# Fitting a helical minibinder to NHP2-like protein 1

How do you cover a greasy patch of protein without stranding the polar groups in and around it? This site on NHP2-like protein 1, an RNA-binding protein, is a mostly helical surface where isoleucines and leucines sit among acids, lysines and a histidine. A binder has to match its shape and make up for the hydrogen bonds lost as water leaves.

The target sequence: MTEPEVNPKAYPLADATLTKTILDLVQQASNYKQLRKGANEATKTLNRGISEFIVMAADAEPLEIILHLPLLCEDKNVPYVFVRSKQALGRACGVSRPVIATSVTIKEGSQLKPQIQSVQMAIERLLV

The starting design, a 63-residue minibinder: GYRRRRLLKAVEILRRLAELFEPYREEARRLADRVVEEAGESESIADIIIRFIKEMAEIIRRQ

Predicted complex (target, then binder):
């Protein structure tokens, strides 16, 4: 048994390669001030229509406290994805605590746009 | 108008969310109704959902 079981509601789940790409981009988004941390902040960005994509942690406990985010993303046509570890997501956000959800936000003229678009396309292939 | 459409969307989302909170489904349904009923005119769909989640987390913690 080489992989721990992930809650099946944490769909879609990024594989190891995509996870590294996502977490690197989250870190850069934080540096460019294009990142909101936390489930409440992510919810607000979706409602305001300023989210490029949403990253969640599959080991959030209970997971149900972030499951409104997939529903909102579907409603707003925003890509969303789970990574395995809230600890890893927290480190990517530049904080010393776990983070269970984050939103990479729209910024006009962003240097990150090509990378964001690449990740959005990768996520959309998972959501099929 | 806008307010009615917003509240209908919030109800739709919260009903789907309530199904995810077993074994607390009945509590979640009652909370969803209360939160929508108590929603102020200035509260967004996000505000309504955030309040629902906060109160459900409290209910779960108390069990």
């Amino acid at each position: 048994m080489t992989e721990p079981e992930v809650n099946p509601k944490a769909y879609p789940l990024a594989d190891a390669t995509l996870t590294k790409t996502i977490l690197d981009l989250v870190q850069q988004a934080s540096n460019y001030k294009q990142l909101r941390k936390g489930a409440n902040e992510a919810t607000k960005t979706l409602n305001r229509g300023i989210s490029e994509f949403i990253v969640m942690a599959a080991d959030a406990e209970p997971l149900e406290i972030i499951l409104h985010l997939p529903l909102l993303c579907e409603d707003k046509n925003v890509p969303y994805v789970f990574v395995r570890s809230k600890q890893a997501l927290g480190r990517a956000c530049g904080v010393s605590r776990p983070v269970i959800a984050t939103s990479v936000t729209i910024k006009e003229g962003s240097q990150l746009k090509p990378q964001i678009q690449s990740v959005q396309m990768a996520i959309e292939r998972l959501l099929v | 108008g806008y307010r009615r459409r917003r509240l209908l969307k919030a109800v739709e989302i919260l009903r789907r969310l309530a199904e995810l909170f077993e074994p607390y489904r009945e509590e979640a349904r009652r909370l969803a109704d209360r939160v929508v009923e108590e929603a102020g005119e200035s509260e967004s769909i996000a505000d309504i959902i955030i309040r629902f989640i906060k109160e459900m987390a409290e209910i779960i913690r108390r069990q």

The binder meets the target mainly through its first and third helices. Each step mutates the parent sequence, meaning the best design so far, and is compared with it. Nothing here has been measured: structures and binding effects alike come from a model.

## I to V at position 45 and I to A at position 49

Can the binder's third helix manage with smaller side chains? I45 grazes the target's N47, while I49 rests against its H68 and L72.

The pair is predicted to destabilize the complex severely, and no reliable pose emerges. Lost hydrophobic contact at position 49 is a plausible cause, though the mutations are not separated here.

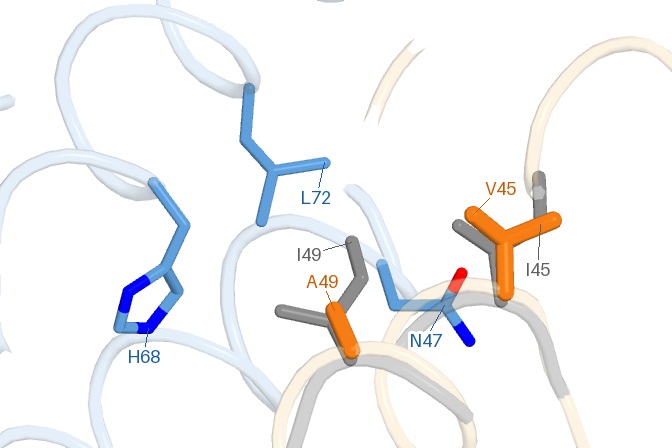
I to V at position 45 and I to A at position 49, overlaid on the parent's pose, with old side chains gray, new ones orange and the target's N47, H68 and L72 blue. Here and below, any dashes link polar atoms that lie close in one sampled model; the text counts only contacts that most of the models share.

## I to Q at position 53

What happens when a polar amide replaces the binder's I53, which lies against the target's I65 and H68?

The predicted effect is strongly positive, and this becomes the parent sequence. Glutamine keeps those contacts and adds hydrogen bonds to H68 and the backbone of the target's E64 and I65. It probably satisfies polar groups that isoleucine could only cover.

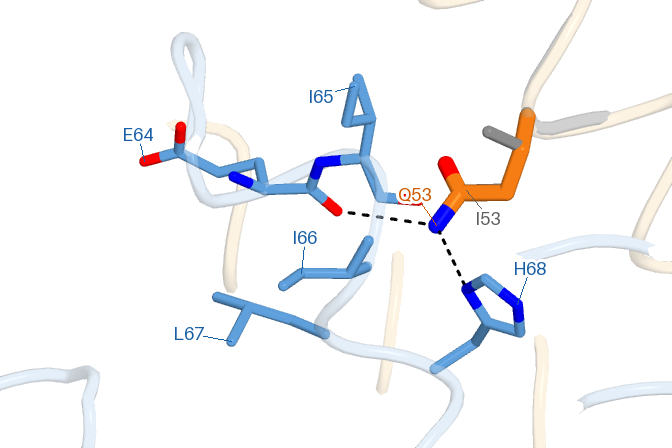
I to Q at position 53, beside target residues E64, I65 and H68.

## Q to A at position 53

Would alanine serve in place of Q53, with its hydrogen bonds to the target's H68 and nearby backbone?

This variant is a far poorer predicted binder, and the model cannot place it with confidence. A methyl group presumably has neither the reach nor the polarity for this spot.

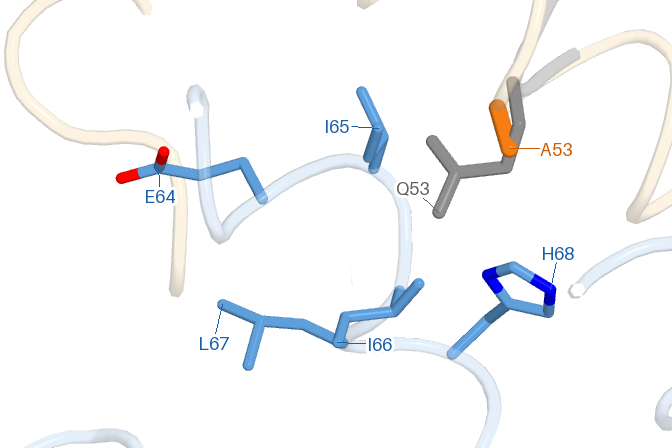
Q to A at position 53, with the target's E64, I65 and H68.

## L to N at position 20 and I to M at position 45

How does the binder respond to mutations in both contacting helices? L20 leans on the target's L67 and forms a backbone hydrogen bond with the target's K9; I45 only skims N47.

Predicted binding falls sharply. N20 retains leucine's contacts and M45 reaches the target's L72, so the contacts offer no explanation, and neither mutation can be singled out.

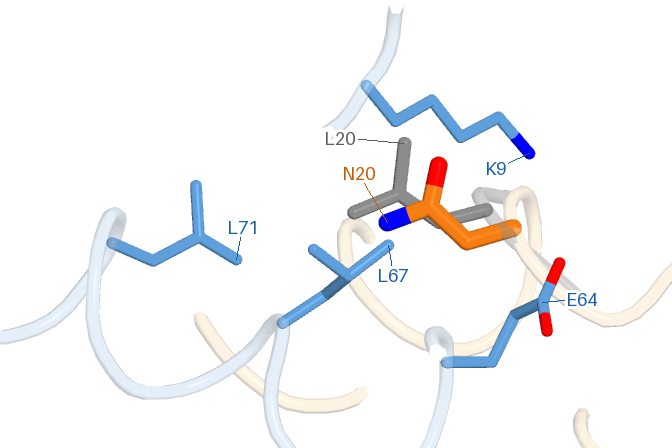
L to N at position 20, near the target's K9 and L67.

## L to E at position 17

Can an acid stand in for the first helix's L17, which nestles among the target's L67, H68 and L71?

The mutation is predicted to destabilize the complex greatly, leaving no trustworthy pose. Burying a carboxylate between leucines likely costs too much in lost hydration.

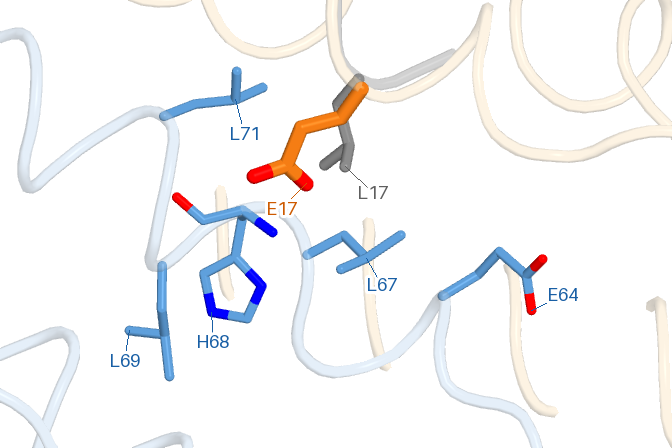
L to E at position 17, overlaid on the parent's pose beside the target's L67, H68 and L71.

## E to R at position 22

What does reversing a charge do in the binder's loop, where E22 brushes the target's K9 and E64?

The predicted effect is large and negative. Arginine keeps only a faint touch on E64. Repulsion from the target's K9 may contribute, but such slight contacts hardly explain the size of the change.

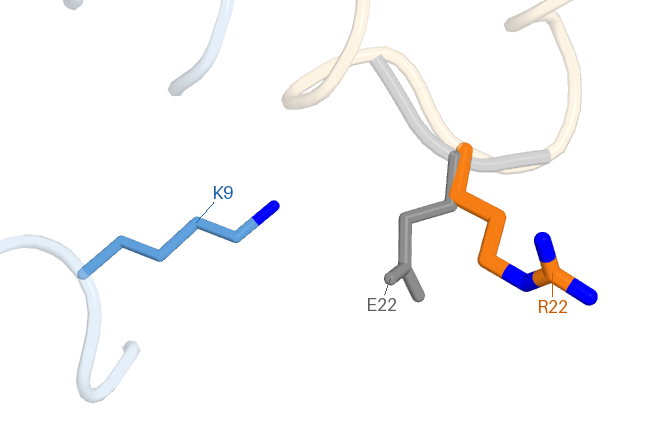
E to R at position 22, with the target's K9.

## F to G at position 21 and S to T at position 44

How much do these binder loop residues matter? F21 lies against the target's E64, and S44 just reaches its N47.

Together the mutations give a much poorer predicted binder with no dependable pose. Glycine removes an aromatic ring and may loosen the loop, though threonine could share the blame.

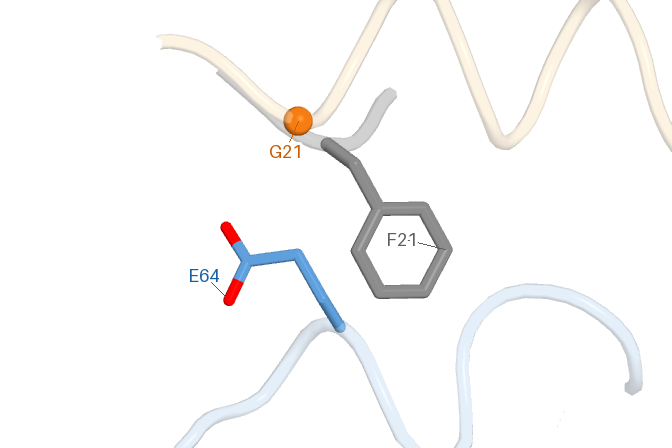
F to G at position 21, next to the target's E64.

## L to A at position 17

Is a small nonpolar residue enough where the binder's L17 meets the target's L67, H68 and L71?

Predicted stability drops steeply. Alanine only grazes L71. The binder's F21 and I49 find new contacts, but I49 leaves the target's L72 and Q53 loses its bond to the E64 backbone. An underfilled space seems to shift the wider interface.

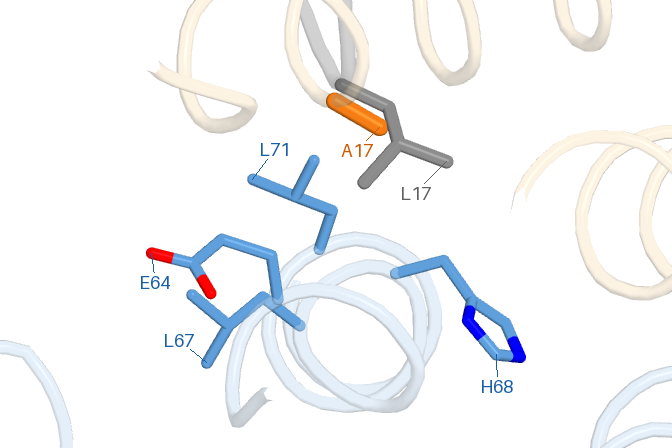
L to A at position 17, facing the target's L67, H68 and L71.

## I to M at position 49

Could flexible methionine take over from the binder's I49 against the target's H68 and L72?

The complex is predicted to be heavily destabilized, and no convincing pose is found. Both residues are hydrophobic, which suggests that isoleucine's compact, branched shape matters.

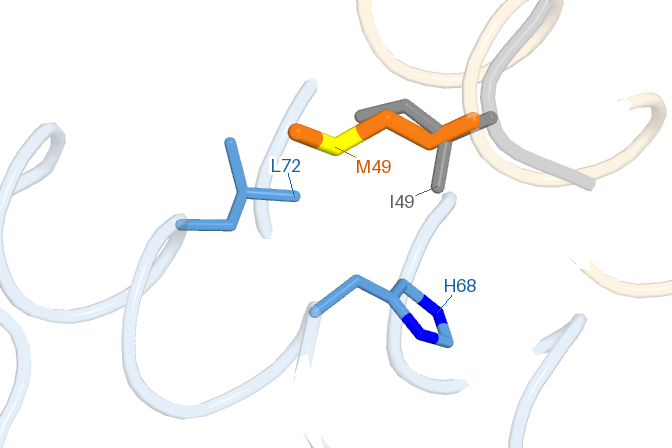
I to M at position 49, with the target's H68 and L72.

## K to L at position 9

What if leucine replaces the binder's own K9, which touches the target's D75 and forms a salt bridge with it?

The result is a poorer predicted binder. Leucine makes no lasting contact, and the binder's R16 pairs with D75 instead, apparently without fully making up the loss.

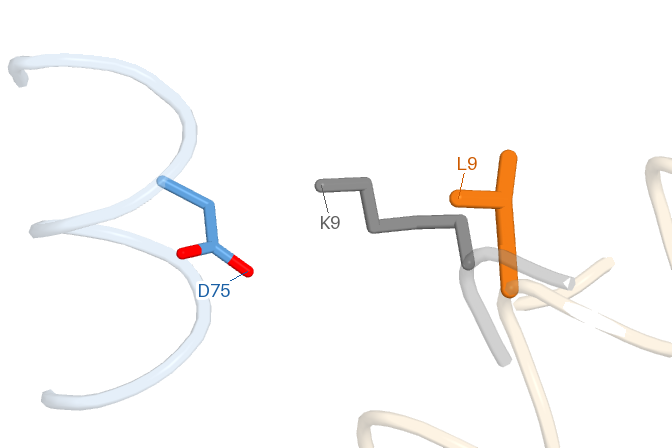
K to L at position 9 of the binder, opposite the target's D75.

## A to L at position 57

How does a larger side chain fare at the binder's A57, which scarcely reaches the target's I65?

Leucine is predicted to stabilize the complex and joins Q53 in the parent sequence. It settles against the target's P62 and I65, probably covering nonpolar surface that alanine leaves open. The binder's I13 also gains contact with the target's L71.

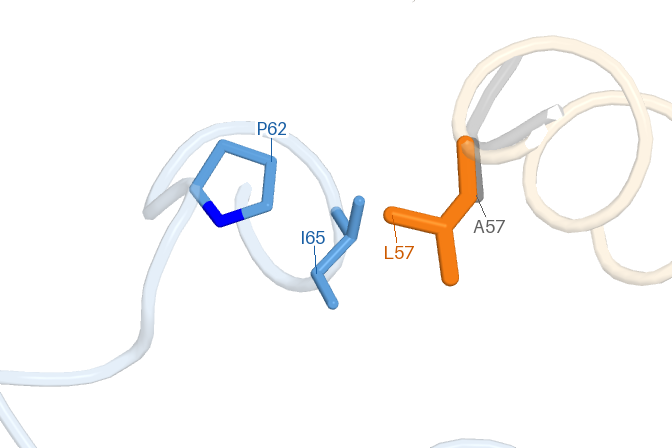
A to L at position 57, beside the target's P62 and I65.

## L to V at position 17

Will valine do for the binder's L17, which in the current parent contacts the target's L67 and H68?

The predicted effect is strongly negative. Valine touches H68 and L71 but misses L67. The binder's Q53 again loses its bond to the E64 backbone, and A46 slips off the target's K44. The shorter side chain likely fits this space poorly.

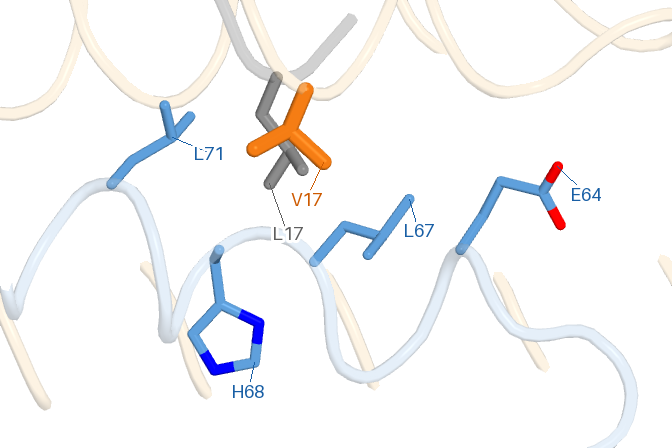
L to V at position 17, among the target's L67, H68 and L71.

## L to I at position 17

What about leucine's isomer at the same spot, against the target's L67 and H68?

Isoleucine makes a poorer predicted binder, though the loss is milder than with valine. It too trades L67 for L71. Along the binder's first helix, I13 moves from L71 to L72, and R16 replaces K9 at the target's D75. With size unchanged, branching close to the backbone is the likely problem.

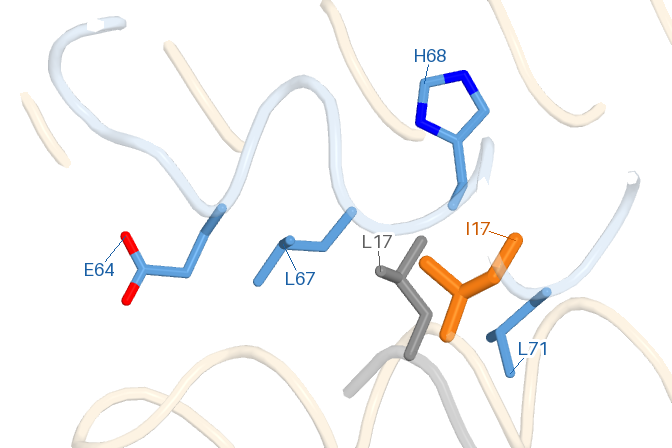
L to I at position 17, with the target's L67, H68 and L71.

## Q to E at position 53

Can an acid of nearly the same shape replace the binder's Q53, which bonds to the target's H68 and the backbone of E64 and I65?

A large destabilization is predicted. Glutamate still touches I65 and bonds to H68, but the backbone bonds vanish, as does the binder's A46 contact with K44. Charged glutamate cannot donate hydrogen bonds, so glutamine's amide NH₂ is probably what this backbone needs.

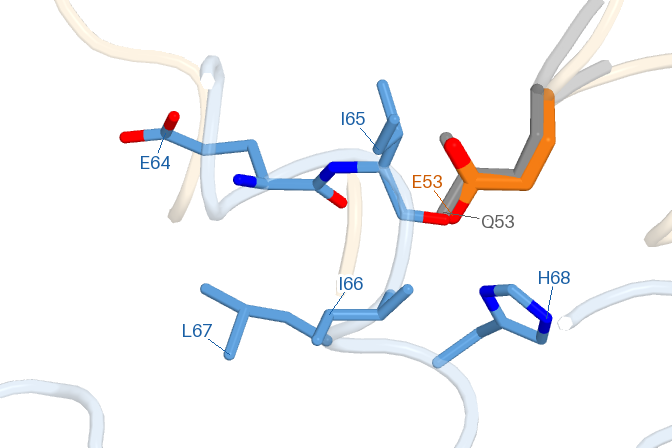
Q to E at position 53, near the target's E64, I65 and H68.

## I to A at position 60

What follows from trimming I60, which sits near the binder's C-terminus against the target's P62?

The variant is a much poorer predicted binder. Alanine has no persistent contact, and the binder's L57 also loses P62. The two larger side chains appear to hold this end of the helix down together.

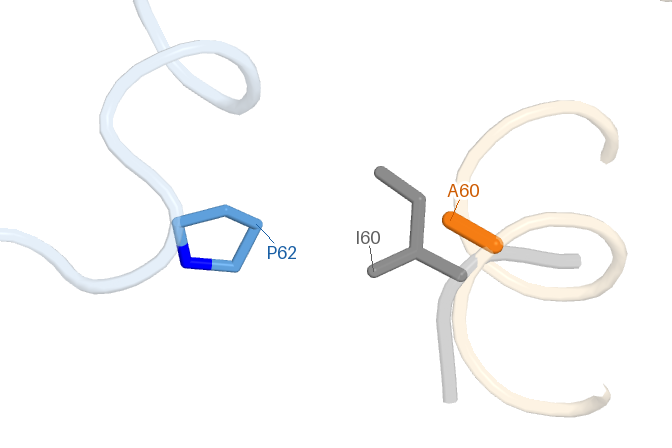
I to A at position 60, opposite the target's P62.

## P to S at position 23 and Q to A at position 53

Does a loop mutation alter how alanine fares at position 53? The binder's P23 has no stable target contact, while Q53 bonds to the target's H68 and nearby backbone.

The predicted effect is heavily negative. S23 stays clear of the target and A53 only skims I65. The binder's E22 gains a salt bridge to the target's K9, and I13 reaches L72. Given alanine's earlier result alone, the lost glutamine is the likely cause.

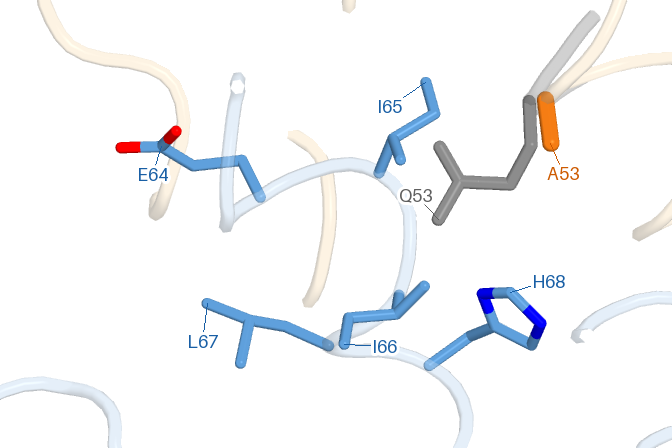
Q to A at position 53, shown with the target's E64, I65 and H68.

## L to I at position 20

Is isoleucine interchangeable with the binder's L20, which rests on the target's L67 and makes a backbone hydrogen bond with the target's K9?

The swap is predicted to destabilize the complex substantially. Isoleucine keeps both interactions and even presses against the target's K9 and E64, so lost contacts are not the explanation. Its branching may suit the end of this helix badly.

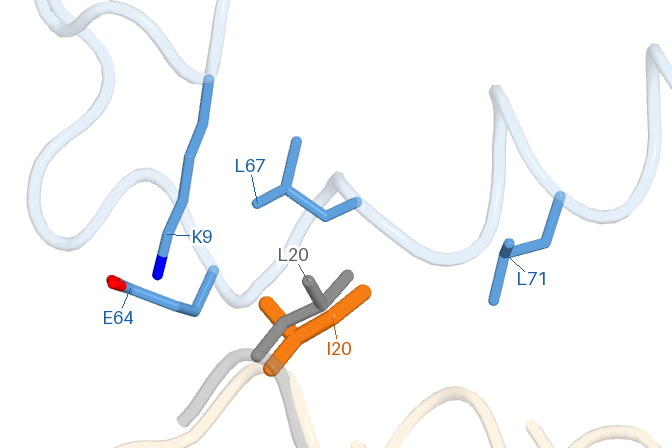
L to I at position 20, beside the target's K9, E64 and L67.

## Y to E at position 2 and I to V at position 45

What comes of mutating the binder's periphery? Y2 makes no regular target contact, and I45 grazes the target's N47.

This is a better predicted binder and becomes the parent sequence. Neither position changes its contacts, but the binder's A46 gains a backbone hydrogen bond with N47, I13 adds the target's L72, and E12 comes close to the like-charged D75. Neither mutation can take sole credit. Valine's tolerance here does suggest that alanine at position 49 drove the first step's loss.

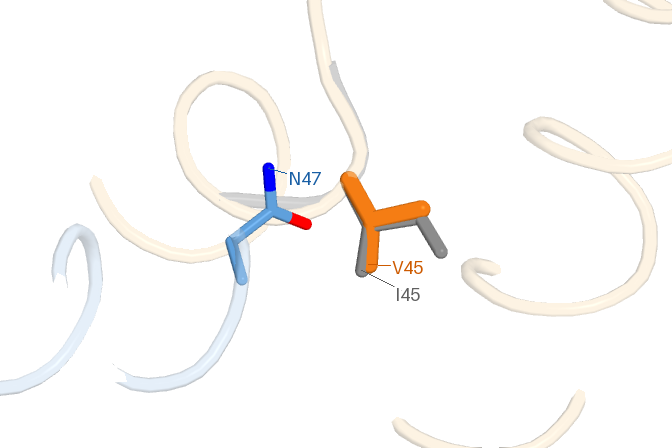
I to V at position 45, next to the target's N47.

## R to H at position 3 and L to V at position 17

How does this parent take valine at position 17 alongside an N-terminal mutation? The binder's R3 has no sustained target contact, while L17 meets the target's L67 and H68.

Predicted stability falls a long way. H3 stays out of contact and valine again exchanges L67 for L71. The binder's K9 fits less closely against D75, I13 leaves L71, and A46 loses its bond with N47. Valine's earlier showing makes it the likely cause.

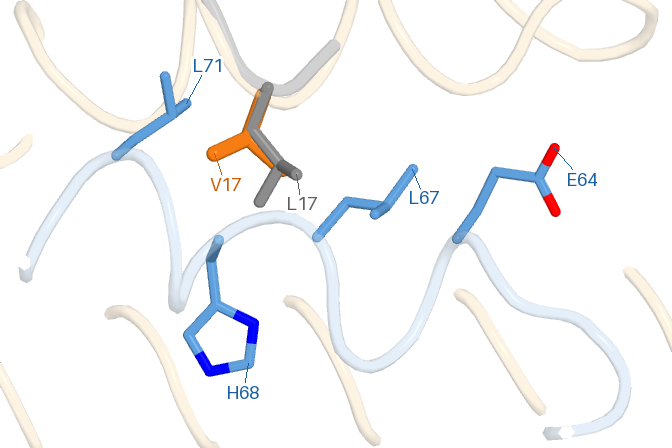
L to V at position 17, shown with the target's L67, H68 and L71.

## The resulting design

The best design carries Y to E at position 2, I to V at position 45, I to Q at position 53 and A to L at position 57. It is a far better predicted binder than the start, with a confidently modelled interface.

Its sequence: GERRRRLLKAVEILRRLAELFEPYREEARRLADRVVEEAGESESVADIIIRFQKEMLEIIRRQ

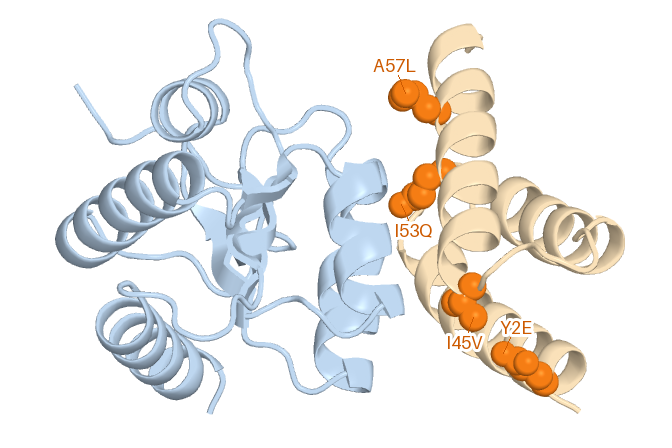
The whole final complex, with the target pale blue, the binder pale orange and side chains that differ from the start as orange spheres.

## What this target wants from a binder

The predictions favor a neutral amide within a closely fitted hydrophobic face. Glutamine at binder position 53 bonds to the target's H68 and the backbone of E64 and I65; isoleucine, alanine and glutamate all fall well short.

Around it, they favor leucine at positions 17 and 20 against the target's L67, isoleucine at 49 against H68 and L72, and bulky nonpolar residues at 57 and 60 over P62. The binder's I13, F21, A46 and I50 complete the modelled face, though none is mutated alone.

At the rim, the model prefers lysine at binder position 9, paired with the target's D75, and glutamate over arginine at 22. It argues against shrinking the main hydrophobic side chains, putting an acid at 17 or 53, and treating similar residues as equivalent: even leucine to isoleucine is predicted to weaken binding at both positions tried.